Reading a nanobody interface on a DUF3783 domain, mutation by mutation

The target is a DUF3783 domain-containing protein from Eubacteriales, and the binder is a nanobody (VHH). The site is awkward because it is chemically mixed. Leucines, a phenylalanine and a valine offer a greasy surface, but acidic and basic side chains sit all around them, on helices and on a strand edge. A binder has to bury the greasy part without stranding a charge or putting like charges together. Please take every structure and every binding outcome here as the output of a computer model; none of it has been measured at the bench.

Target sequence: MRETVLLFNFKDKQKLLNVELVLFPLKVRIKKVDKKDYLQPVGLFAGSKDVEAVDNLYDGDELEKEMMIFCNLPEQKLNLLLSGLRNSKAGPIPYKAVLTSVNQHWNALRCFEELKAEHAAITKKELTEF
Starting nanobody sequence: QVQLVESGGGLVQAGGSLRLSCAASGSISSFNAMGWYRQAPGKQRELVAAITSDGSTDYADSVKGRFTISRDNAKNTVYLQMNSLKPGDTAVYYCNLEGERGMFIPDYWGQGTQVTVSS

Predicted complex (target, then binder):
Amino acid sequence: MRETVLLFNFKDKQKLLNVELVLFPLKVRIKKVDKKDYLQPVGLFAGSKDVEAVDNLYDGDELEKEMMIFCNLPEQKLNLLLSGLRNSKAGPIPYKAVLTSVNQHWNALRCFEELKAEHAAITKKELTEF
Amino acid sequence: QVQLVESGGGLVQAGGSLRLSCAASGSISSFNAMGWYRQAPGKQRELVAAITSDGSTDYADSVKGRFTISRDNAKNTVYLQMNSLKPGDTAVYYCNLEGERGMFIPDYWGQGTQVTVSS
């Protein structure tokens, strides 16, 4: 799998630009995931061979906020990325995850709800212990 | 829920001092770093000082020698001692907590506290 950053719901063009300015020098693949594809397992966008595309398109509501998923980034590169975001004009981006063997099977909607729950409360462990 | 509560901001004359506090409340199993960022109107949010869980510190060049970050592990609290304040230090100061990474990258921000340095 390539070093990839998945971007969801970056409709604010200024925020997107500021994020891209942080990502560009890190030489990572940037994948902007279209809302119509939100029913796909997110690992598909990172090139995972452990997931299969689904036929259904999504036409529901957009995510409430931006989401980022980091795929196959070395720890040092992820540290630079996160420091760069905190020191940018992009502003806060609270919903960030690392792609794992587990969450690669989740669609964007589920990823966002799990991030929202974790961000709001630590006691939501039972929702993440499948 | 994790809540970050800042205190200690206010109005001070140039050359004066302030001490900011940030207390983390709620259930936190562990953290990677805590720190202070500031944002003046029309400008980007920028790092002021950070302290990692192992005690390592980092400072913006503009505040080195004037500001000191410290923490009280027993209270999950970080402090920012700000000395020799200048009008250019005027900003809203935000506390940030980066939680221990796993599948999620927990990232929490306080509501901010205003620091105003008058000439």

Numbering simply runs along each chain, so it won't match the usual antibody schemes. In the starting model, CDR3 does most of the work. The binder's Ile105 sits among the target's Phe70, Leu78, Leu82, Lys96 and Val98, and its backbone pairs with that of Lys96. Met103 pairs the same way with Val98. The binder's Glu98 forms a salt bridge with Arg86 of the target, Asp107 forms one with Lys96, and Phe104 lies against Glu114, Leu115 and Glu118. Each mutant below is built on the parent, meaning the best design so far.

The first mutant carries S27N in CDR1 and Y108R late in CDR3. What the S27N/Y108R variant does to predicted binding, relative to the parent, is reduce it, and by a lot. Ser27 has no lasting contact with the target, while Tyr108 rests on the target's His119. In the mutant the model can't settle on a placement, so there are no new contacts to read. One plausible reason is that arginine lacks the aromatic ring tyrosine lays against His119. The starting design remains the parent.

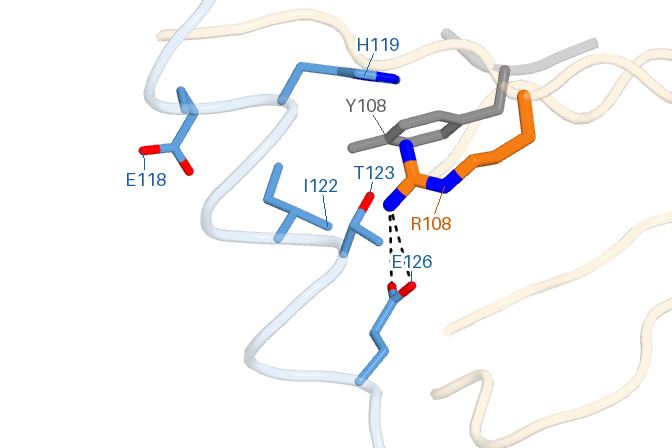
Close-up of Y108R, with the old side chain in gray, the new one in orange and the target's Glu118, His119, Ile122, Thr123 and Glu126 in blue. Here and below, any dashes link polar atoms that lie close in one sampled model; the text follows the consensus of the predictions, so the two can differ.

Next come D54G in CDR2 with F104A and P106L in CDR3. Tried D54G/F104A/P106L; binding to the target rises, per model, by a clear margin. Residue 54 has no steady contact before or after. Ala104 keeps only the contact with Glu118, giving up Glu114 and Leu115, which Met103 now covers. Pro106 touches nothing consistently, whereas Leu106 reaches Glu118, His119 and Ile122. The whole pose shifts, and Arg101 swaps a hydrogen bond to Asn79 for a salt bridge with Glu118. The new greasy contact from Leu106 probably helps, though the three mutations can't be separated. This mutant becomes the parent.

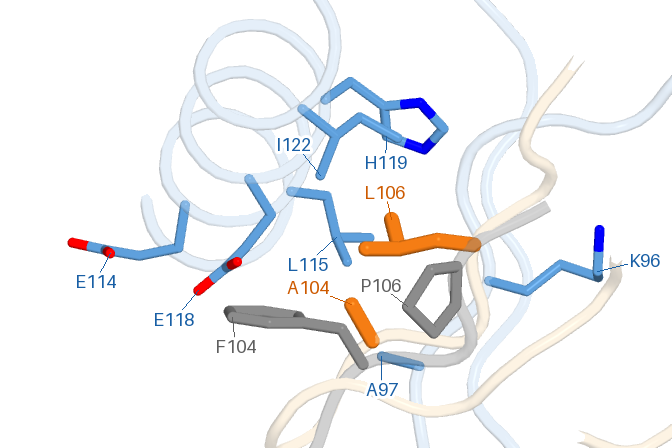
Close-up of F104A and P106L, with the target's Lys96, Ala97, Glu114, Leu115, Glu118, His119 and Ile122.

The next mutant combines D58N in CDR2 with A104N and I105L in CDR3. Once the D58N/A104N/I105L variant is considered, binding of the nanobody to the target is expected to decrease sharply relative to the parent. In the parent, Asp58 hydrogen-bonds to Ser83 and lies on Asn87, Ala104 touches Glu118, and Ile105 fills the greasy patch around Phe70, Leu78 and Leu82. The mutant has no placement the model trusts. Leucine is as greasy as isoleucine but branches differently, so it may fit that patch less well; the blame can't be assigned among three mutations. The parent is unchanged.

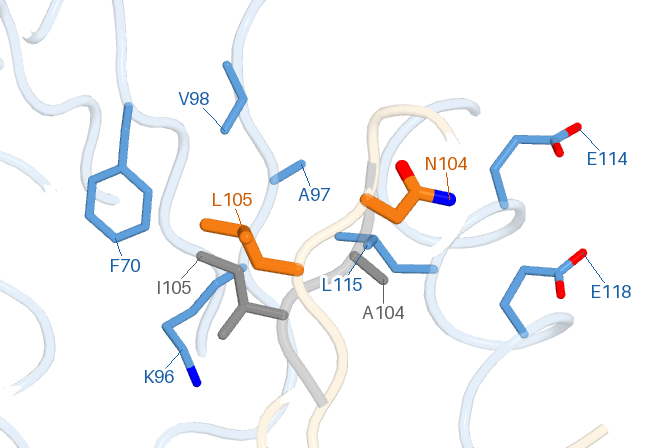
Close-up of I105L and A104N, with the target's Phe70, Lys96, Ala97, Val98, Glu114, Leu115 and Glu118.

Now three neighbors in CDR3 change together: R101G, A104L and L106Q. If R101G/A104L/L106Q is made, binding to the target is likely to be much poorer, according to the model. Before the change, Arg101 holds its salt bridge with Glu118, Ala104 touches the same glutamate, and Leu106 covers Glu118, His119 and Ile122. Afterwards the predicted pose is too uncertain to read. Glycine has no charge to offer Glu118, which may be part of the trouble. The parent stays.

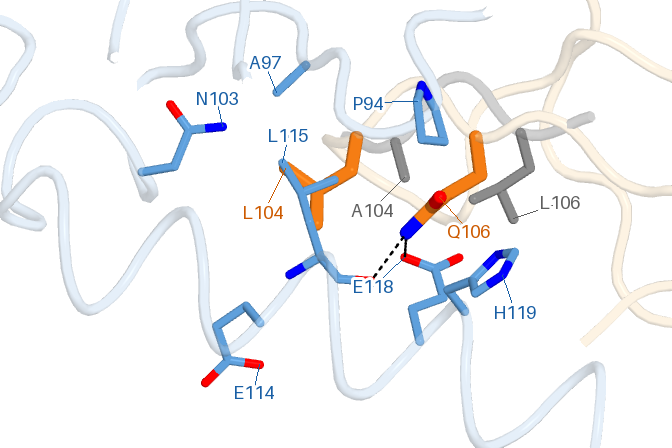
Close-up of A104L and L106Q, with the target's Pro94, Ala97, Asn103, Glu114, Leu115, Glu118 and His119.

A33V in CDR1 is paired with R101K in CDR3. What the A33V/R101K variant does to predicted binding, relative to the parent, is improve it, again by a clear margin. Ala33 only grazes the target's Arg86, while Val33 lies firmly against it. Lys101 keeps the positive charge near Glu118, but the salt bridge is reduced to a marginal contact. Elsewhere, Ser30 gains a hydrogen bond to Glu75 and Asn32 gains hydrogen bonds to Glu75 and Asn79, while Met103 loses Asn103 and Trp106. Valine's larger greasy side chain is a reasonable guess at the cause, but the two mutations arrive together. Both carry forward in the new parent.

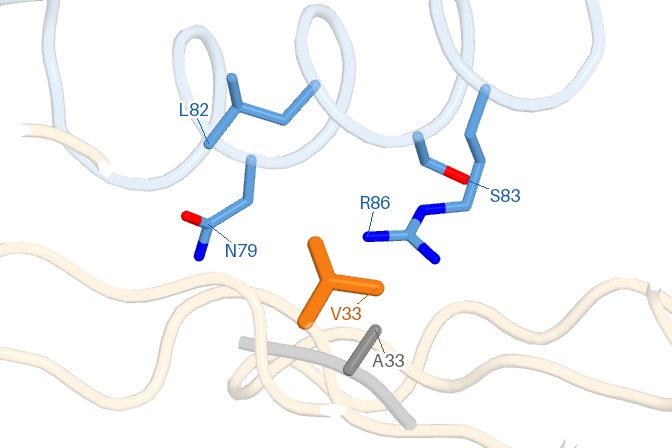
Close-up of A33V, with the target's Asn79, Leu82, Ser83 and Arg86.

Then N32L in CDR1 with A104W in CDR3. Tried N32L/A104W; binding to the target drops a long way, per model. Trp104 actually gains contacts, touching Ala97, Trp106, Glu114, Leu115 and Glu118 where Ala104 touches Glu118 alone. Leu32 still packs, on Glu75 and Leu82, but the hydrogen bonds of Asn32 to Glu75 and Asn79 are gone, as is Ser30's to Glu75. Leucine's side chain can't hydrogen-bond, which may cost more than the tryptophan brings. The parent holds.

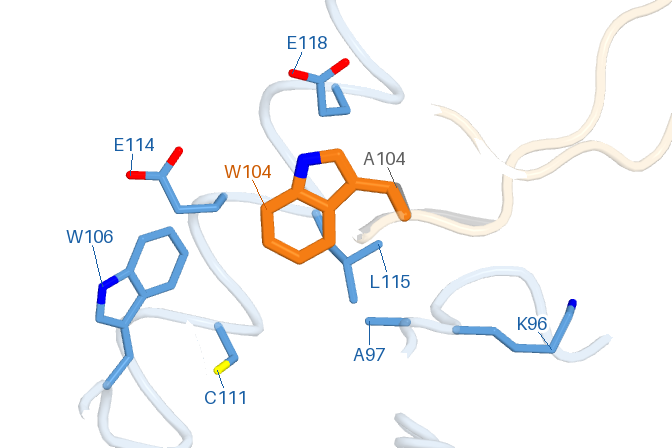
Close-up of A104W, with the target's Lys96, Ala97, Trp106, Cys111, Glu114, Leu115 and Glu118.

The next mutant has E98L and G102L, both in CDR3. Once the E98L/G102L variant is considered, binding of the nanobody to the target is expected to decrease strongly relative to the parent. Glu98 sits on the target's Leu82 and forms salt bridges with both Arg86 and Lys96; Gly102 just grazes Val98. The mutant's placement isn't confident. Leucine could suit Leu82, but it leaves two positive charges without their partner, a likely reason for the loss. No change to the parent.

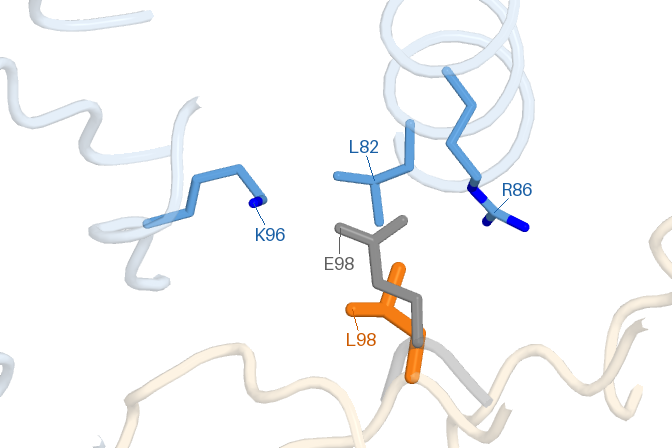
Close-up of E98L, with the target's Leu82, Arg86 and Lys96.

Two more CDR3 neighbors follow, E100Y and K101R. If E100Y/K101R is made, binding to the target is likely to be far poorer, by the model's estimate. On paper it looks attractive: Glu100 sits near the like-charged Glu75, Tyr100 packs on Leu78 instead, and Arg101 forms a full salt bridge with Glu118. Yet Ser30 and Asn32 lose their hydrogen bonds to Glu75, and Asn32 comes off Asn79. Those polar losses may contribute, but the local contacts don't explain the size of the drop. The parent is kept.

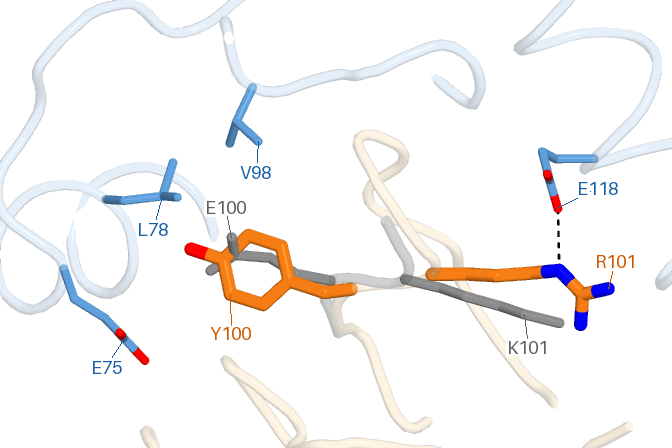
Close-up of E100Y and K101R, with the target's Glu75, Leu78, Val98 and Glu118.

N32K in CDR1 comes with D107F in CDR3. What the N32K/D107F variant does to predicted binding, relative to the parent, is reduce it heavily. Lys32 gains a salt bridge with Glu75 and packs on Leu78, Asn79 and Leu82, but it gives up the hydrogen bonds of Asn32. In the parent, Asp107 forms a salt bridge with Arg86; Phe107 merely lies on that arginine, and the framework's Tyr37 loses its hydrogen bond there too. Phenylalanine can't balance arginine's charge, a probable part of the loss. The parent stands.

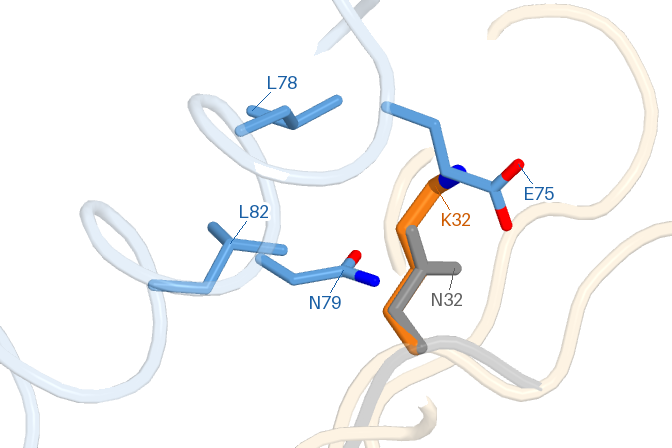
Close-up of N32K, with the target's Glu75, Leu78, Asn79 and Leu82.

The next mutant makes three conservative-looking swaps: N32Q in CDR1, I105L and L106I in CDR3. Tried N32Q/I105L/L106I; binding to the target falls steeply, per model. Gln32 keeps its contact with Leu82 but loses the hydrogen bonds to Glu75 and Asn79. Leu105 keeps its backbone pairing with Lys96 but drops Leu78 and Val98, and Ile106 trades Glu118 for His119 while holding Ile122. The lost polar contacts and the thinner greasy packing both point downward, and nothing here separates them. Same parent as before.

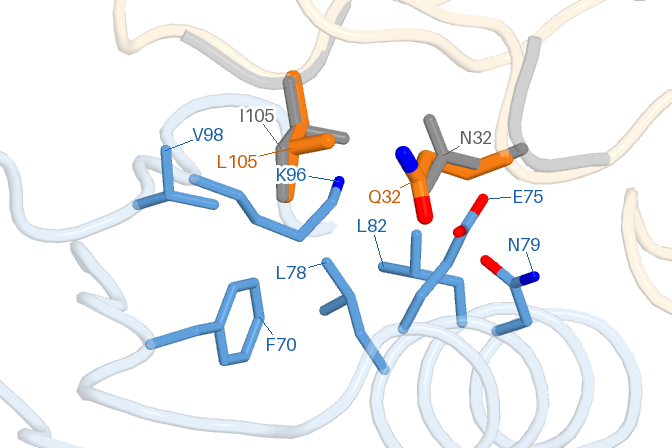
Close-up of I105L and N32Q, with the target's Phe70, Glu75, Leu78, Asn79, Leu82, Lys96 and Val98.

D58N in CDR2 now appears with K101R in CDR3. Once the D58N/K101R variant is considered, binding of the nanobody to the target is expected to increase clearly relative to the parent. The contacts hardly move. Asp58 hydrogen-bonds to Asn87, Asn58 does so to Ser83, and both pack on Asn87. Residue 101 only brushes Glu118 either way, and K101R restores the starting arginine. The contacts don't really explain the gain. Both mutations go into the new parent.

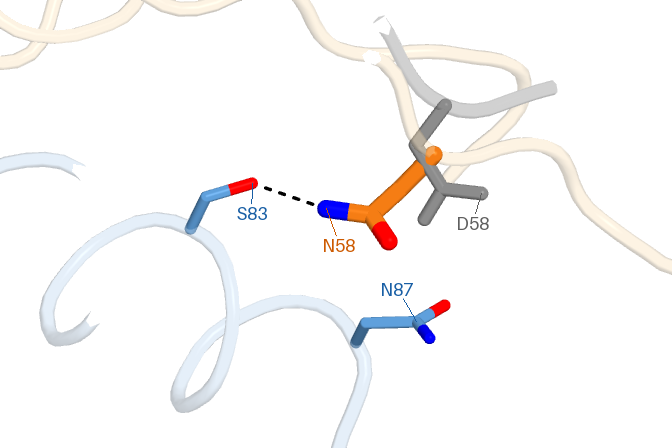
Close-up of D58N, with the target's Ser83 and Asn87.

S53N in CDR2 joins G102K in CDR3. If S53N/G102K is made, binding to the target is likely to be much poorer, as modelled. The contact list suggests otherwise: Asn53 keeps the hydrogen bond to Asn79 and adds one to Glu75, and Lys102 gains a salt bridge with Glu118 where Gly102 only grazes Val98. So the contacts don't account for the result. Lysine is far bulkier than glycine, which may matter in this tight stretch. The parent remains.

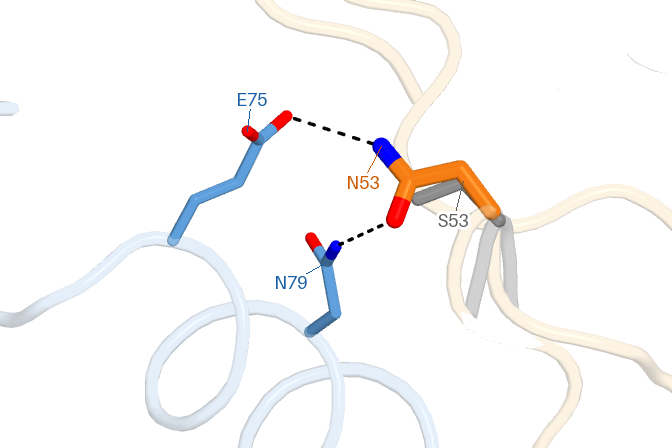
Close-up of S53N, with the target's Glu75 and Asn79.

A50G and S53K, both in CDR2, come with R101P in CDR3. What the A50G/S53K/R101P variant does to predicted binding, relative to the parent, is cut it severely. Ala50 lightly touches Ser83 and Arg86, Ser53 hydrogen-bonds to Asn79, and Arg101 brushes Glu118. None of this can be followed into the mutant, whose pose is unreliable. Proline removes the positive charge near Glu118, one possible factor among three mutations. The parent doesn't change.

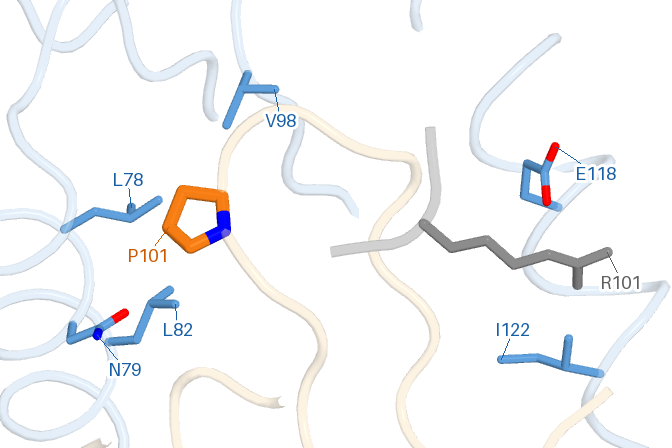
Close-up of R101P, the mutant laid onto the earlier design's pose, with the target's Leu78, Asn79, Leu82, Val98, Glu118 and Ile122.

G54Q in CDR2 is combined with E98F in CDR3. Tried G54Q/E98F; binding to the target drops by a large margin, per model. Gly54 has a slight contact with Gln76, and Gln54 has none that lasts. Phe98 still packs on Leu82 but loses both salt bridges, to Arg86 and Lys96. The pose shifts, and the hydrogen bonds from Ser30 to Glu75 and from Asn32 to Asn79 disappear. Replacing a negative charge between two positive ones with a neutral ring is a likely cause. The parent stays in place.

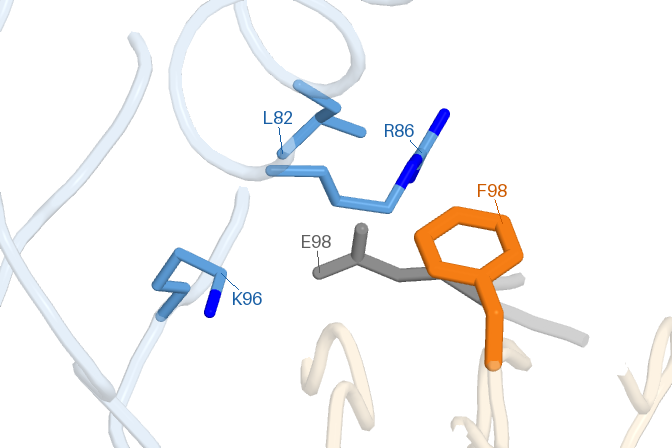
Close-up of E98F, with the target's Leu82, Arg86 and Lys96.

Then E100L and D107R, both in CDR3. Once the E100L/D107R variant is considered, binding of the nanobody to the target is expected to decrease greatly relative to the parent. Leu100 packs on Val98, where Glu100 makes only light contact with Leu78 and Val98. At 107, a salt bridge with Arg86 becomes two positive charges side by side, and Asn32 loses its contacts with Asn79 and Leu82. The charge clash probably hurts. The parent is retained.

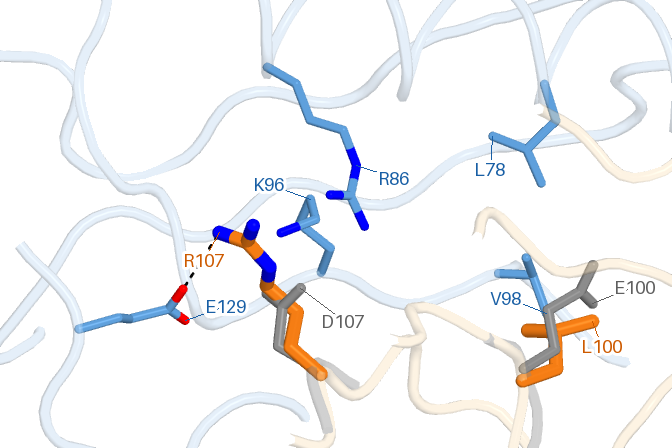
Close-up of D107R and E100L, with the target's Leu78, Arg86, Lys96, Val98 and Glu129.

Another CDR3 triple has G102N, L106G and Y108L. If G102N/L106G/Y108L is made, binding to the target is likely to be far poorer, per model. Gly102 grazes Val98, Leu106 packs on Glu118 and Ile122, and Tyr108 also packs on Ile122. The mutant gives no dependable pose. Glycine has no side chain to cover Ile122, so lost greasy contact is a fair guess. The parent is not replaced.

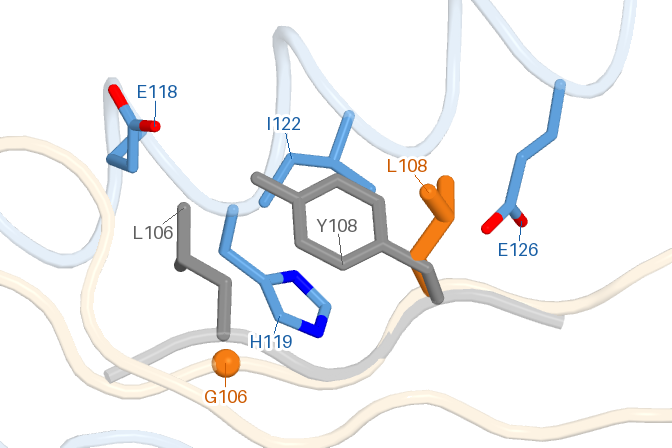
Close-up of L106G and Y108L, with the target's Glu118, His119, Ile122 and Glu126.

That leaves the D58N/K101R mutant as the overall best, predicted to bind far better than the starting design. It differs from the start by A33V, D54G, D58N, F104A and P106L.

Final nanobody sequence: QVQLVESGGGLVQAGGSLRLSCAASGSISSFNVMGWYRQAPGKQRELVAAITSGGSTNYADSVKGRFTISRDNAKNTVYLQMNSLKPGDTAVYYCNLEGERGMAILDYWGQGTQVTVSS

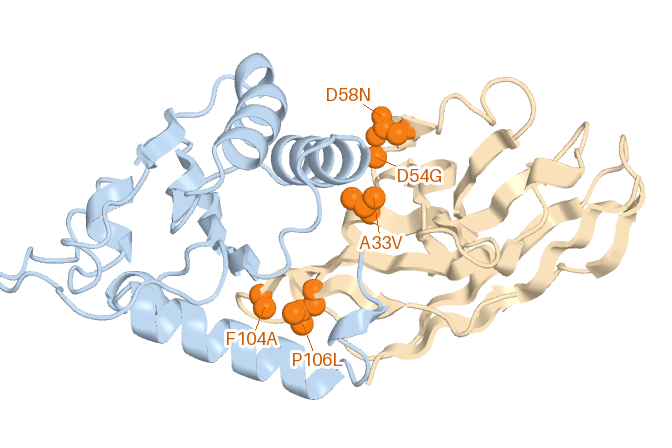
The whole final complex, with the target in pale blue, the nanobody in pale orange and the side chains that differ from the start as orange spheres.

So what does this target want from a binder? The predictions favor an acidic residue at 98, facing Arg86 and Lys96, and another at 107, facing Arg86; neutral replacements at 98, and a neutral or positive one at 107, all come out far worse, though always alongside other mutations. They favor isoleucine at 105 in the patch formed by Phe70, Leu78, Leu82, Lys96 and Val98, with leucine doing badly in both combinations that include it. Leucine at 106 looks best for covering Glu118 and Ile122, and tyrosine is worth keeping at 108. At 32, a short polar asparagine that reaches Asn79 beats leucine, lysine and glutamine, even though lysine gains a salt bridge.

Some preferences are softer. Valine at 33 and asparagine at 58 each arrive in a winning pair, so their own shares are unknown. Position 101 accepts lysine or arginine, while glycine and proline appear only in failing mutants. Position 104 seems to prefer small alanine, but small size alone isn't enough, since asparagine also fails in company. Glycine at 102, serine at 53 and, more surprisingly, glutamate at 100 are best left alone for now. Above all, avoid removing a charge that already has a partner, and don't trust an added contact by itself: several mutants here gain contacts and are still predicted to bind much worse.